Nanobody mutants against an Archaeoglobaceae polymer-forming cytoskeletal protein

The target is a polymer-forming cytoskeletal protein from Archaeoglobaceae.

Target sequence: MKKYRLSRDRKTLIVAKDSIVDKHLRFEGSILAGIMATFWGNVEAKEVRLAGRNFVGGDIICKRAIVGPKTEFGRIVASGNVVIFPKCKGRYVQADSVIIKEGCVIGAVRANRIIIDGLAKIGQLEGGKIIASREL

Starting nanobody, numbered sequentially along the chain: EVQLVESGGGVVQPGGSLRLSCAASGFTVSDHHMAWYRQAAGIERELIAAIAYTGYITYVDSVKGRFTISRDNSENTMYLQMNSLRAEDTGLYYCATRIRISRFITRAYWGQGTLVTVSS

Structure prediction before any mutation:
């Protein structure tokens, strides 16, 4: 089974669907993880995109992240924008801007701008500007 | 003090079953991701099954359908039920977790392992 494929321009590392990655993963560029790929170490890249139903036990360290639906993660530390799709669960998100979709359960979120788009359960919010579309 | 203690290993015939236990102390099993690894002779330790604090479970293909990971929060214990055992399942089985000890440091904790031998 091949876990990894490099894009033609060599700027994207593609992690195959259903892969299990138990080592730390670091790539100078974008990491694109297929559906149900699981990561038990850290994931570090300029951009991280998880297609959905992923598990990330370590830290996600990046500039930007897109977290596909039904993903479980530990800590996301981003310097830029993070989008978290519906029904994700995580312990901590730090970013410049974060959008959190319907059904997410996140322990704490710290960002300059936080948008909560739908009903979500967030234990602690810290932000300069917080926008919610529904009461929590 | 964080400790993990595996038990339940032994000698078993091919096709047989064993149940491994991982008793935890110093932390709550249901609050952390927990995993089983195995190490065969001459091979690096490999992940075989894991359970997230949320209940999300993954298995490697070689054990899927034969092994079941679970936990019992009242006993603070993780289990690995191993059925339809094969010779290639022989090895030293470890439980593991990673626990954040500071803002920037997450430490891996391992048990000492329990030996499983599958031989005819």
């Amino acid at each position: 089974m091949k876990k990894y494929r490099l894009s033609r321009d060599r700027k994207t590392l593609i992690v195959a669907k259903d892969s299990i990655v138990d080592k730390h993963l670091r790539f100078e560029g974008s990491i694109l993880a297929g559906i149900m790929a699981t990561f038990w170490g850290n994931v570090e890249a300029k951009e991280v995109r998880l297609a959905g139903r992923n598990f990330v036990g370590g830290d996600i360290i990046c500039k930007r992240a897109i977290v596909g639906p039904k993903t479980e993660f530990g800590r996301i530390v981003a310097s830029g924008n993070v989008v978290i799709f519906p029904k994700c669960k995580g312990r901590y998100v730090q970013a410049d801007s974060v959008i959190i979709k319907e059904g997410c359960v996140i322990g704490a979120v710290r960002a300059n701008r936080i948008i909560i788009d739908g009903l979500a359960k967030i234990g602690q919010l810290e932000g300069g500007k917080i926008i919610a579309s529904r009461e929590l | 003090e964080v400790q993990l203690v595996e038990s339940g290993g032994g000698v078993v015939q091919p096709g047989g079953s064993l149940r491994l236990s991982c008793a935890a102390s110093g932390f709550t099993v249901s609050d952390h991701h927990m995993a089983w690894y195995r190490q065969a002779a001459g091979i690096e330790r490999e992940l075989i099954a894991a359970i997230a604090y949320t209940g999300y479970i993954t298995y490697v293909d070689s054990v899927k359908g034969r092994f079941t990971i679970s936990r019992d929060n009242s006993e603070n214990t993780m289990y690995l039920q191993m059925n339809s055992l094969r010779a290639e399942d022989t090895g030293l089985y470890y439980c593991a977790t990673r626990i954040r000890i500071s803002r920037f440091i997450t430490r891996a904790y391992w048990g000492q392992g329990t030996l499983v031998t599958v031989s005819s």

All structures and binding effects here are computed predictions, not measurements.

Quick pass on phenylalanine in place of Tyr56, in the binder's CDR2: it seems to help predicted binding greatly. Tyrosine lies against the target's Thr38, Phe55 and Glu72, whereas phenylalanine trades Glu72 for Trp40. Losing the hydroxyl probably lets the ring settle into this largely nonpolar patch. The binder's Tyr37 also gains contact with target Asp22. This mutant becomes the running best.

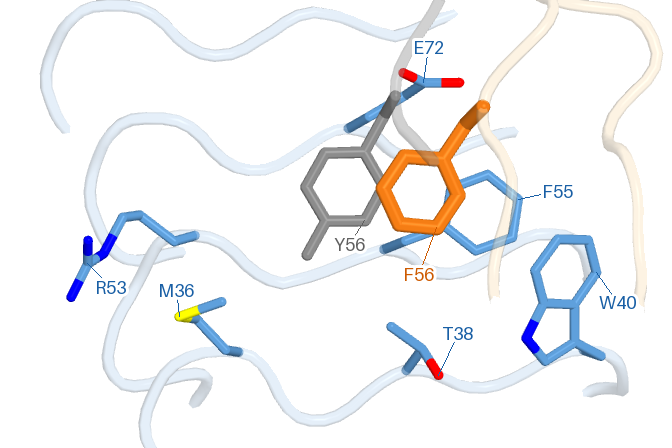
Phenylalanine (orange) in place of Tyr56 (gray), with target residues including Thr38, Trp40, Phe55 and Glu72 in blue. In every panel, a dashed line is a polar contact in that particular model; the text counts only contacts that most of the models share.

Against the running best, glycine in place of Ser102 in CDR3 likely wins on predicted binding. Neither residue has a lasting contact with the target, but nearby binder Phe104 now rests on target Ile61 and Val77 and hydrogen bonds through its backbone to target Asn42. Glycine's flexibility may let the loop bring that ring into place. The replacement carries forward.

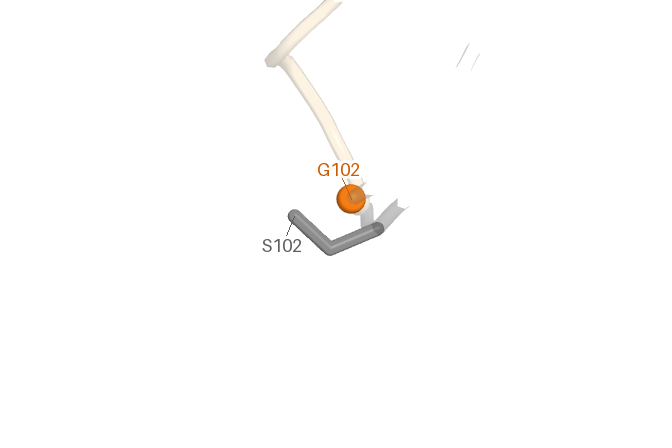
Glycine in place of Ser102, with no target residue near enough to draw.

As far as binding the target goes, leucine in place of Arg98 in CDR3 is predicted to be highly detrimental. Arginine hydrogen bonds to the target backbone at Asp22 and Trp40, which a leucine side chain cannot do. That is a plausible cause, though the mutant cannot be placed reliably on the target, so its contacts are unknown. Arg98 stays.

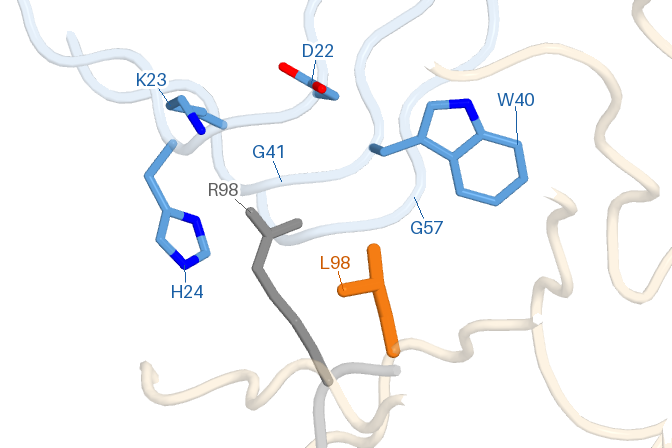
Leucine in place of Arg98, with target residues including Asp22, His24 and Trp40.

Combining serine in place of Thr28 and asparagine in place of His33, both in CDR1, with glutamine in place of Arg103 in CDR3 strengthens modelled binding. Position 28 has no stable target contact before or after. Asn33 keeps histidine's contact with target Trp40 and its hydrogen bond to the backbone of target Gly57, but no longer presses against that glycine. Gln103 keeps a backbone hydrogen bond to target Arg75 while removing a positive charge near it. Less repulsion may help, but no replacement can be credited alone. All three join the running best.

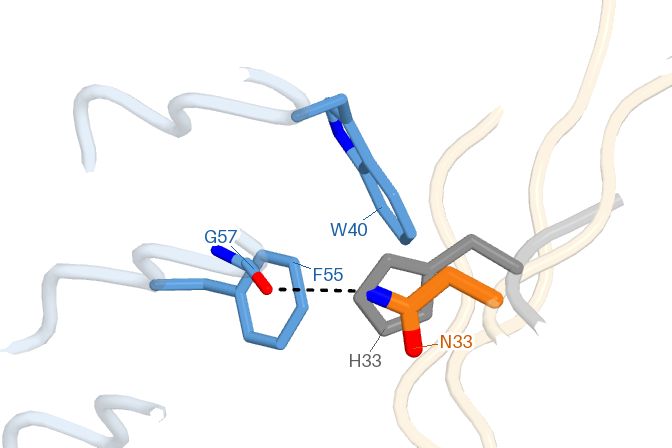
Asparagine in place of His33, with target Trp40, Phe55 and Gly57.

Were the binder to take on valine in place of Phe104 in CDR3, the expected result would be weaker binding. The ring covers Ile61 and Val77, hydrophobic residues on the target's strands, while valine only grazes target Asn42. Valine is nonpolar too, but apparently too short to reach the patch. A new contact between binder Arg100 and target Arg75 does not make up the difference, and Phe104 stays.

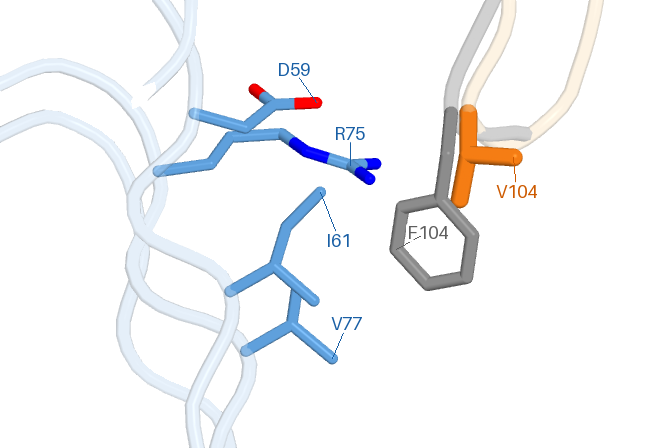
Valine in place of Phe104, with target Asp59, Ile61, Arg75 and Val77.

For proline in place of Asp31 in CDR1, the computed effect is neutral for binding. Aspartate only brushes target Arg91, and proline makes no lasting contact, so there seems to be little to lose here. The running best is unchanged.

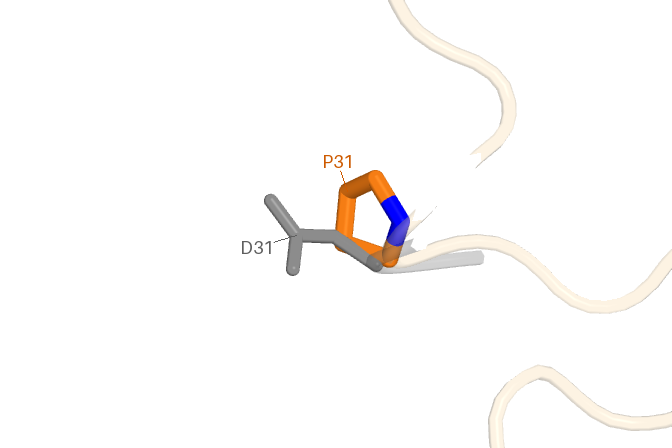
Proline in place of Asp31, with no target residue close enough to show.

Quick pass on threonine in place of Ser28 in CDR1, serine in place of Thr54 in CDR2 and aspartate in place of Gln103 in CDR3: the set seems binding-neutral in the prediction. Position 28 still has no settled partner. Ser54 keeps the hydrogen bond to target Glu72 but loses threonine's packing against it. Asp103 forms a salt bridge with target Arg75 instead of the backbone hydrogen bond. A gain and a loss may cancel, or each may matter little. None is carried forward.

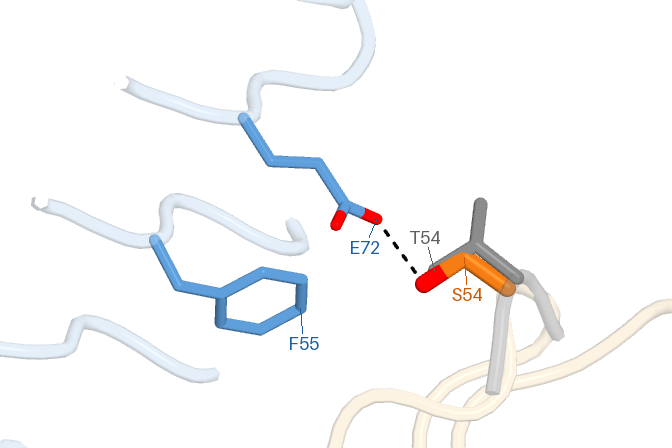
Serine in place of Thr54, with target Phe55 and Glu72.

Against the running best, lysine in place of Ala108 in CDR3 likely ties on predicted binding. Alanine does not engage the target, and lysine just reaches target Asp22, forming no salt bridge despite the opposite charges. Binder Arg98 adds a hydrogen bond to target His24, with no evident net benefit. Ala108 stays.

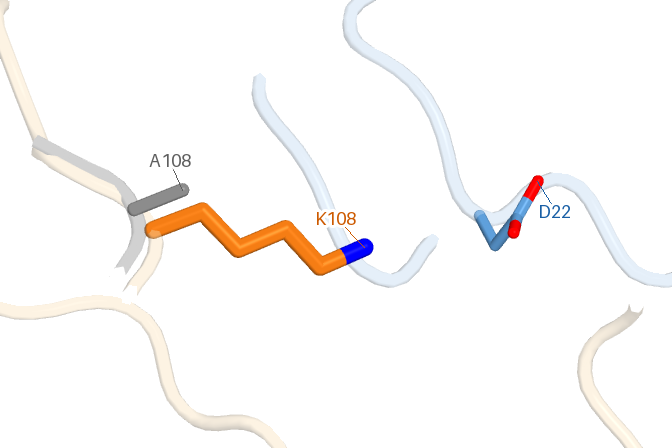
Lysine in place of Ala108, with target Asp22.

As far as binding goes, a mutant with asparagine in place of Tyr53 in CDR2, plus lysine in place of Arg98 and asparagine in place of Arg100 in CDR3, is predicted to be strongly detrimental. Asn53 gives up tyrosine's hydrogen bond and packing with target Arg91. Lys98 still bonds to the target backbone at Asp22 but loses Trp40 and His24, perhaps because its amine cannot span what arginine's broad guanidinium does.

Asn100 loses the salt bridge to target Asp59, although it also removes a like charge near target Arg75. Elsewhere, binder Gln103 loses its bond to that arginine, and binder Thr58 picks up target Ile20. The damage cannot be assigned to any one replacement, and none is kept.

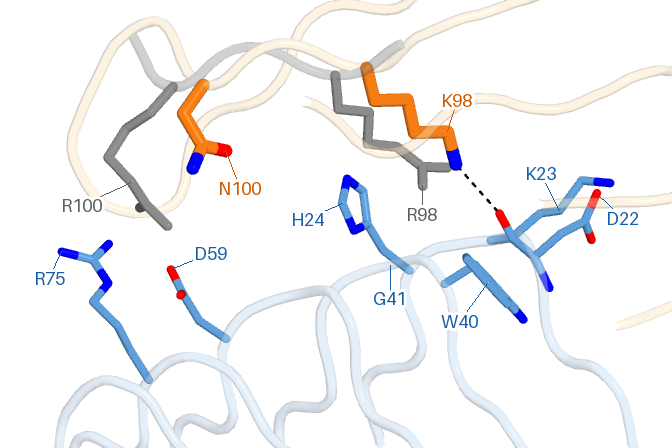
Lysine in place of Arg98 and asparagine in place of Arg100, with target residues including Asp22, His24, Trp40, Asp59 and Arg75.

Leucine in place of Tyr59 in CDR2 leaves modelled binding essentially unchanged. Either side chain only skims target Ile20, which suggests that the ring contributes little. The neighboring binder residue Thr58 gains contact with Ile20 and a hydrogen bond to target Trp40, without shifting the outcome. The running best keeps Tyr59.

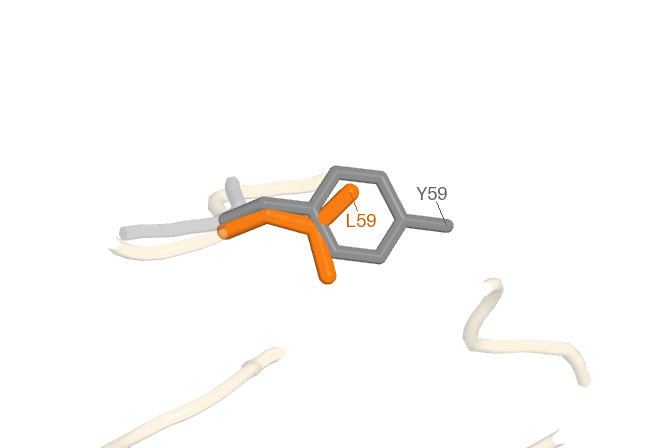
Leucine in place of Tyr59, with no target residue within drawing range.

Were the binder to take on valine in place of Phe56 in CDR2, the predicted result would be a large loss of binding. Valine keeps target Phe55 but loses Thr38 and Trp40, leaning on Glu72 instead. Like the earlier tyrosine, it meets the glutamate and misses the tryptophan, so reaching Trp40 may matter more than simply being nonpolar. Phe56 stays.

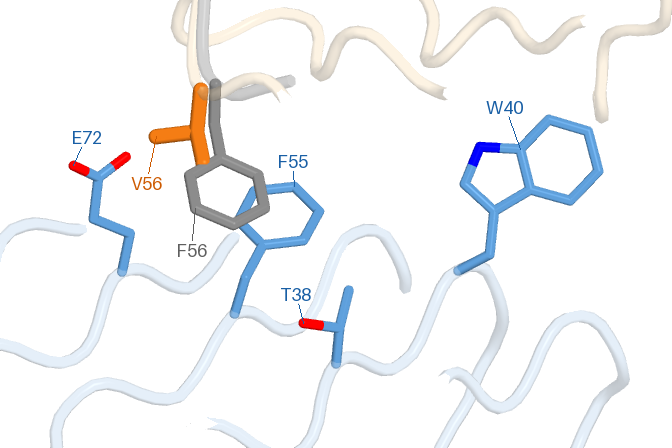
Valine in place of Phe56, with target Thr38, Trp40, Phe55 and Glu72.

For serine in place of Tyr53 in CDR2, the computed effect on binding is neutral. Tyrosine lies against target Arg91 and hydrogen bonds to it, and serine does neither. The contacts do not explain why this costs so little. The result hints that the earlier mutant containing Asn53 suffers mainly from its CDR3 replacements, though serine is not asparagine. Tyr53 is retained.

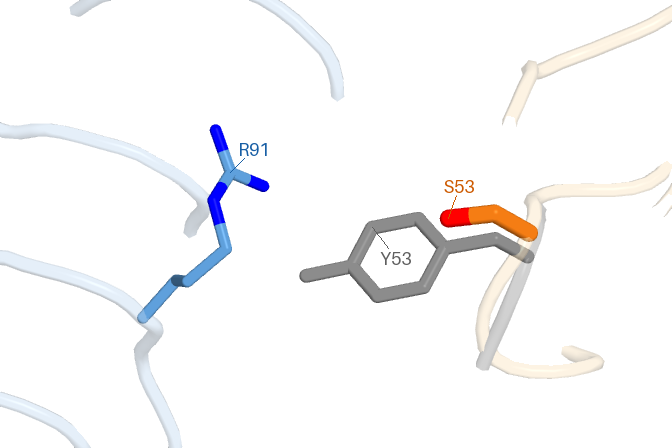
Serine in place of Tyr53, with target Arg91.

Quick pass on tyrosine in place of Arg98 in CDR3: it seems to hurt predicted binding badly. Arginine's hydrogen bonds to the target backbone at Asp22 and Trp40 and its contact with His24 give way to a glancing touch on Trp40. A rigid ring with a hydroxyl appears to be a poor substitute for a flexible chain ending in several donors. Binder Thr58 and Arg100 gain contact with target Ile20 and Arg75, respectively, while binder Thr54 loses its packing against target Glu72. Arg98 stays.

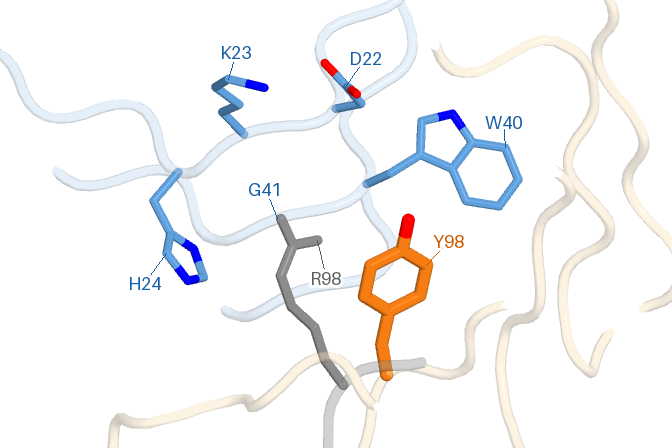
Tyrosine in place of Arg98, with target residues including Asp22, His24 and Trp40.

Against the running best, leucine in place of Phe56 in CDR2 likely loses on predicted binding. It holds target Trp40 and Phe55 but not Thr38. The loss is smaller than with valine, consistent with the Trp40 contact mattering and a full ring filling the patch better. Elsewhere, binder Tyr53 loses its hydrogen bond to target Arg91 as the backbone of binder Asp31 gains one. Binder Phe104 also leaves target Ile61, and binder Thr58 meets target Ile20, so the effect may not be purely local. Phe56 is kept.

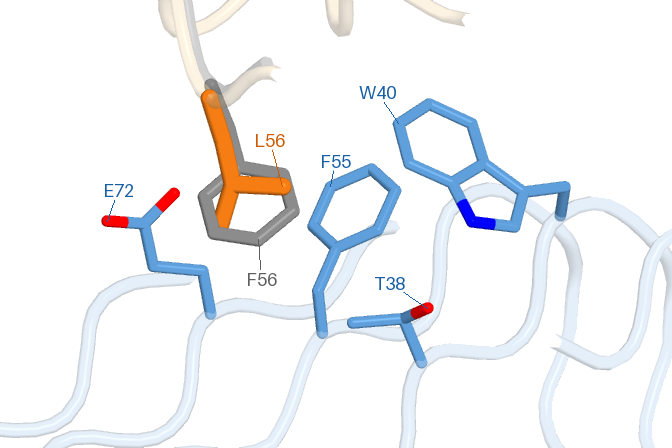
Leucine in place of Phe56, with target Thr38, Trp40, Phe55 and Glu72.

As far as binding the target goes, leucine in place of Ala52 in CDR2 is expected to be severely detrimental. Alanine's methyl group sits against target Trp40 and Phe55, probably with no room for a larger side chain. The mutant yields no trustworthy bound arrangement, so crowding remains an inference. Ala52 stays.

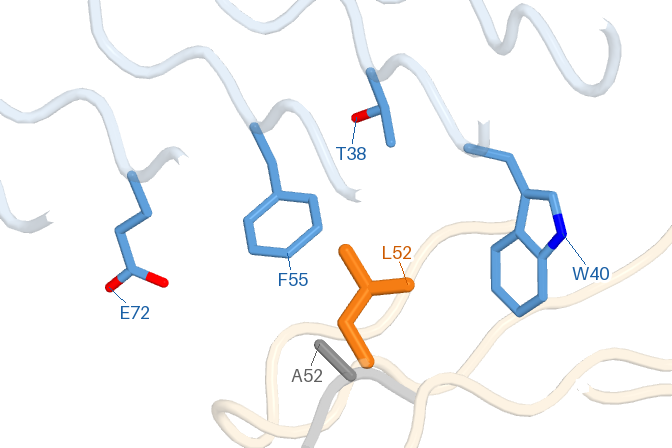
Leucine in place of Ala52, with target Thr38, Trp40, Phe55 and Glu72.

The best design overall differs from the start by Ser28, Asn33, Phe56, Gly102 and Gln103. It is predicted to bind far better than the starting nanobody, and its interface is modelled with confidence.

Final sequence: EVQLVESGGGVVQPGGSLRLSCAASGFSVSDHNMAWYRQAAGIERELIAAIAYTGFITYVDSVKGRFTISRDNSENTMYLQMNSLRAEDTGLYYCATRIRIGQFITRAYWGQGTLVTVSS

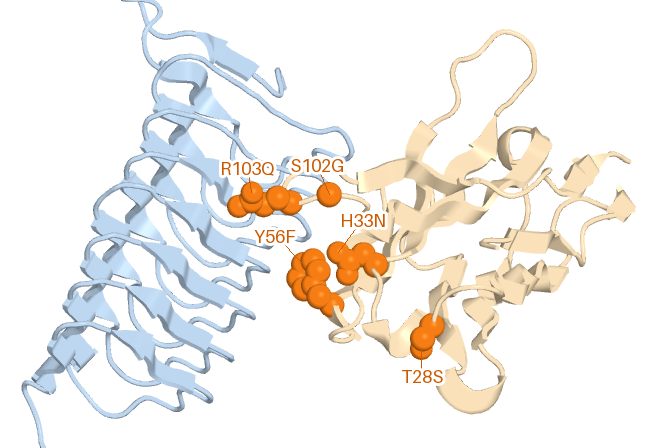
The whole final complex, with the target pale blue, the binder pale orange and side chains that differ from the start as orange spheres.

The predictions favor a binder that fits closely around the target's Trp40 and Phe55. At binder position 56, phenylalanine does best, leucine falls short, and tyrosine and valine fall far short. Position 52 appears to need a small side chain such as alanine. Position 98 favors arginine, which bonds to the target backbone at Asp22 and Trp40. A second hydrophobic patch, target Ile61 and Val77, is best served by phenylalanine at binder position 104, with glycine at 102.

Polar contacts accompany this core: binder Asn33, Tyr37, Thr54, Arg100 and Gln103 pair with target Gly57, Asp22, Glu72, Asp59 and Arg75, respectively, though no mutant isolates their worth. Binder positions 31, 53, 59 and 108 tolerate the single replacements tried. The predictions argue against adding bulk at 52, shrinking the aromatic side chains at 56 or 104, and giving up the arginine at 98.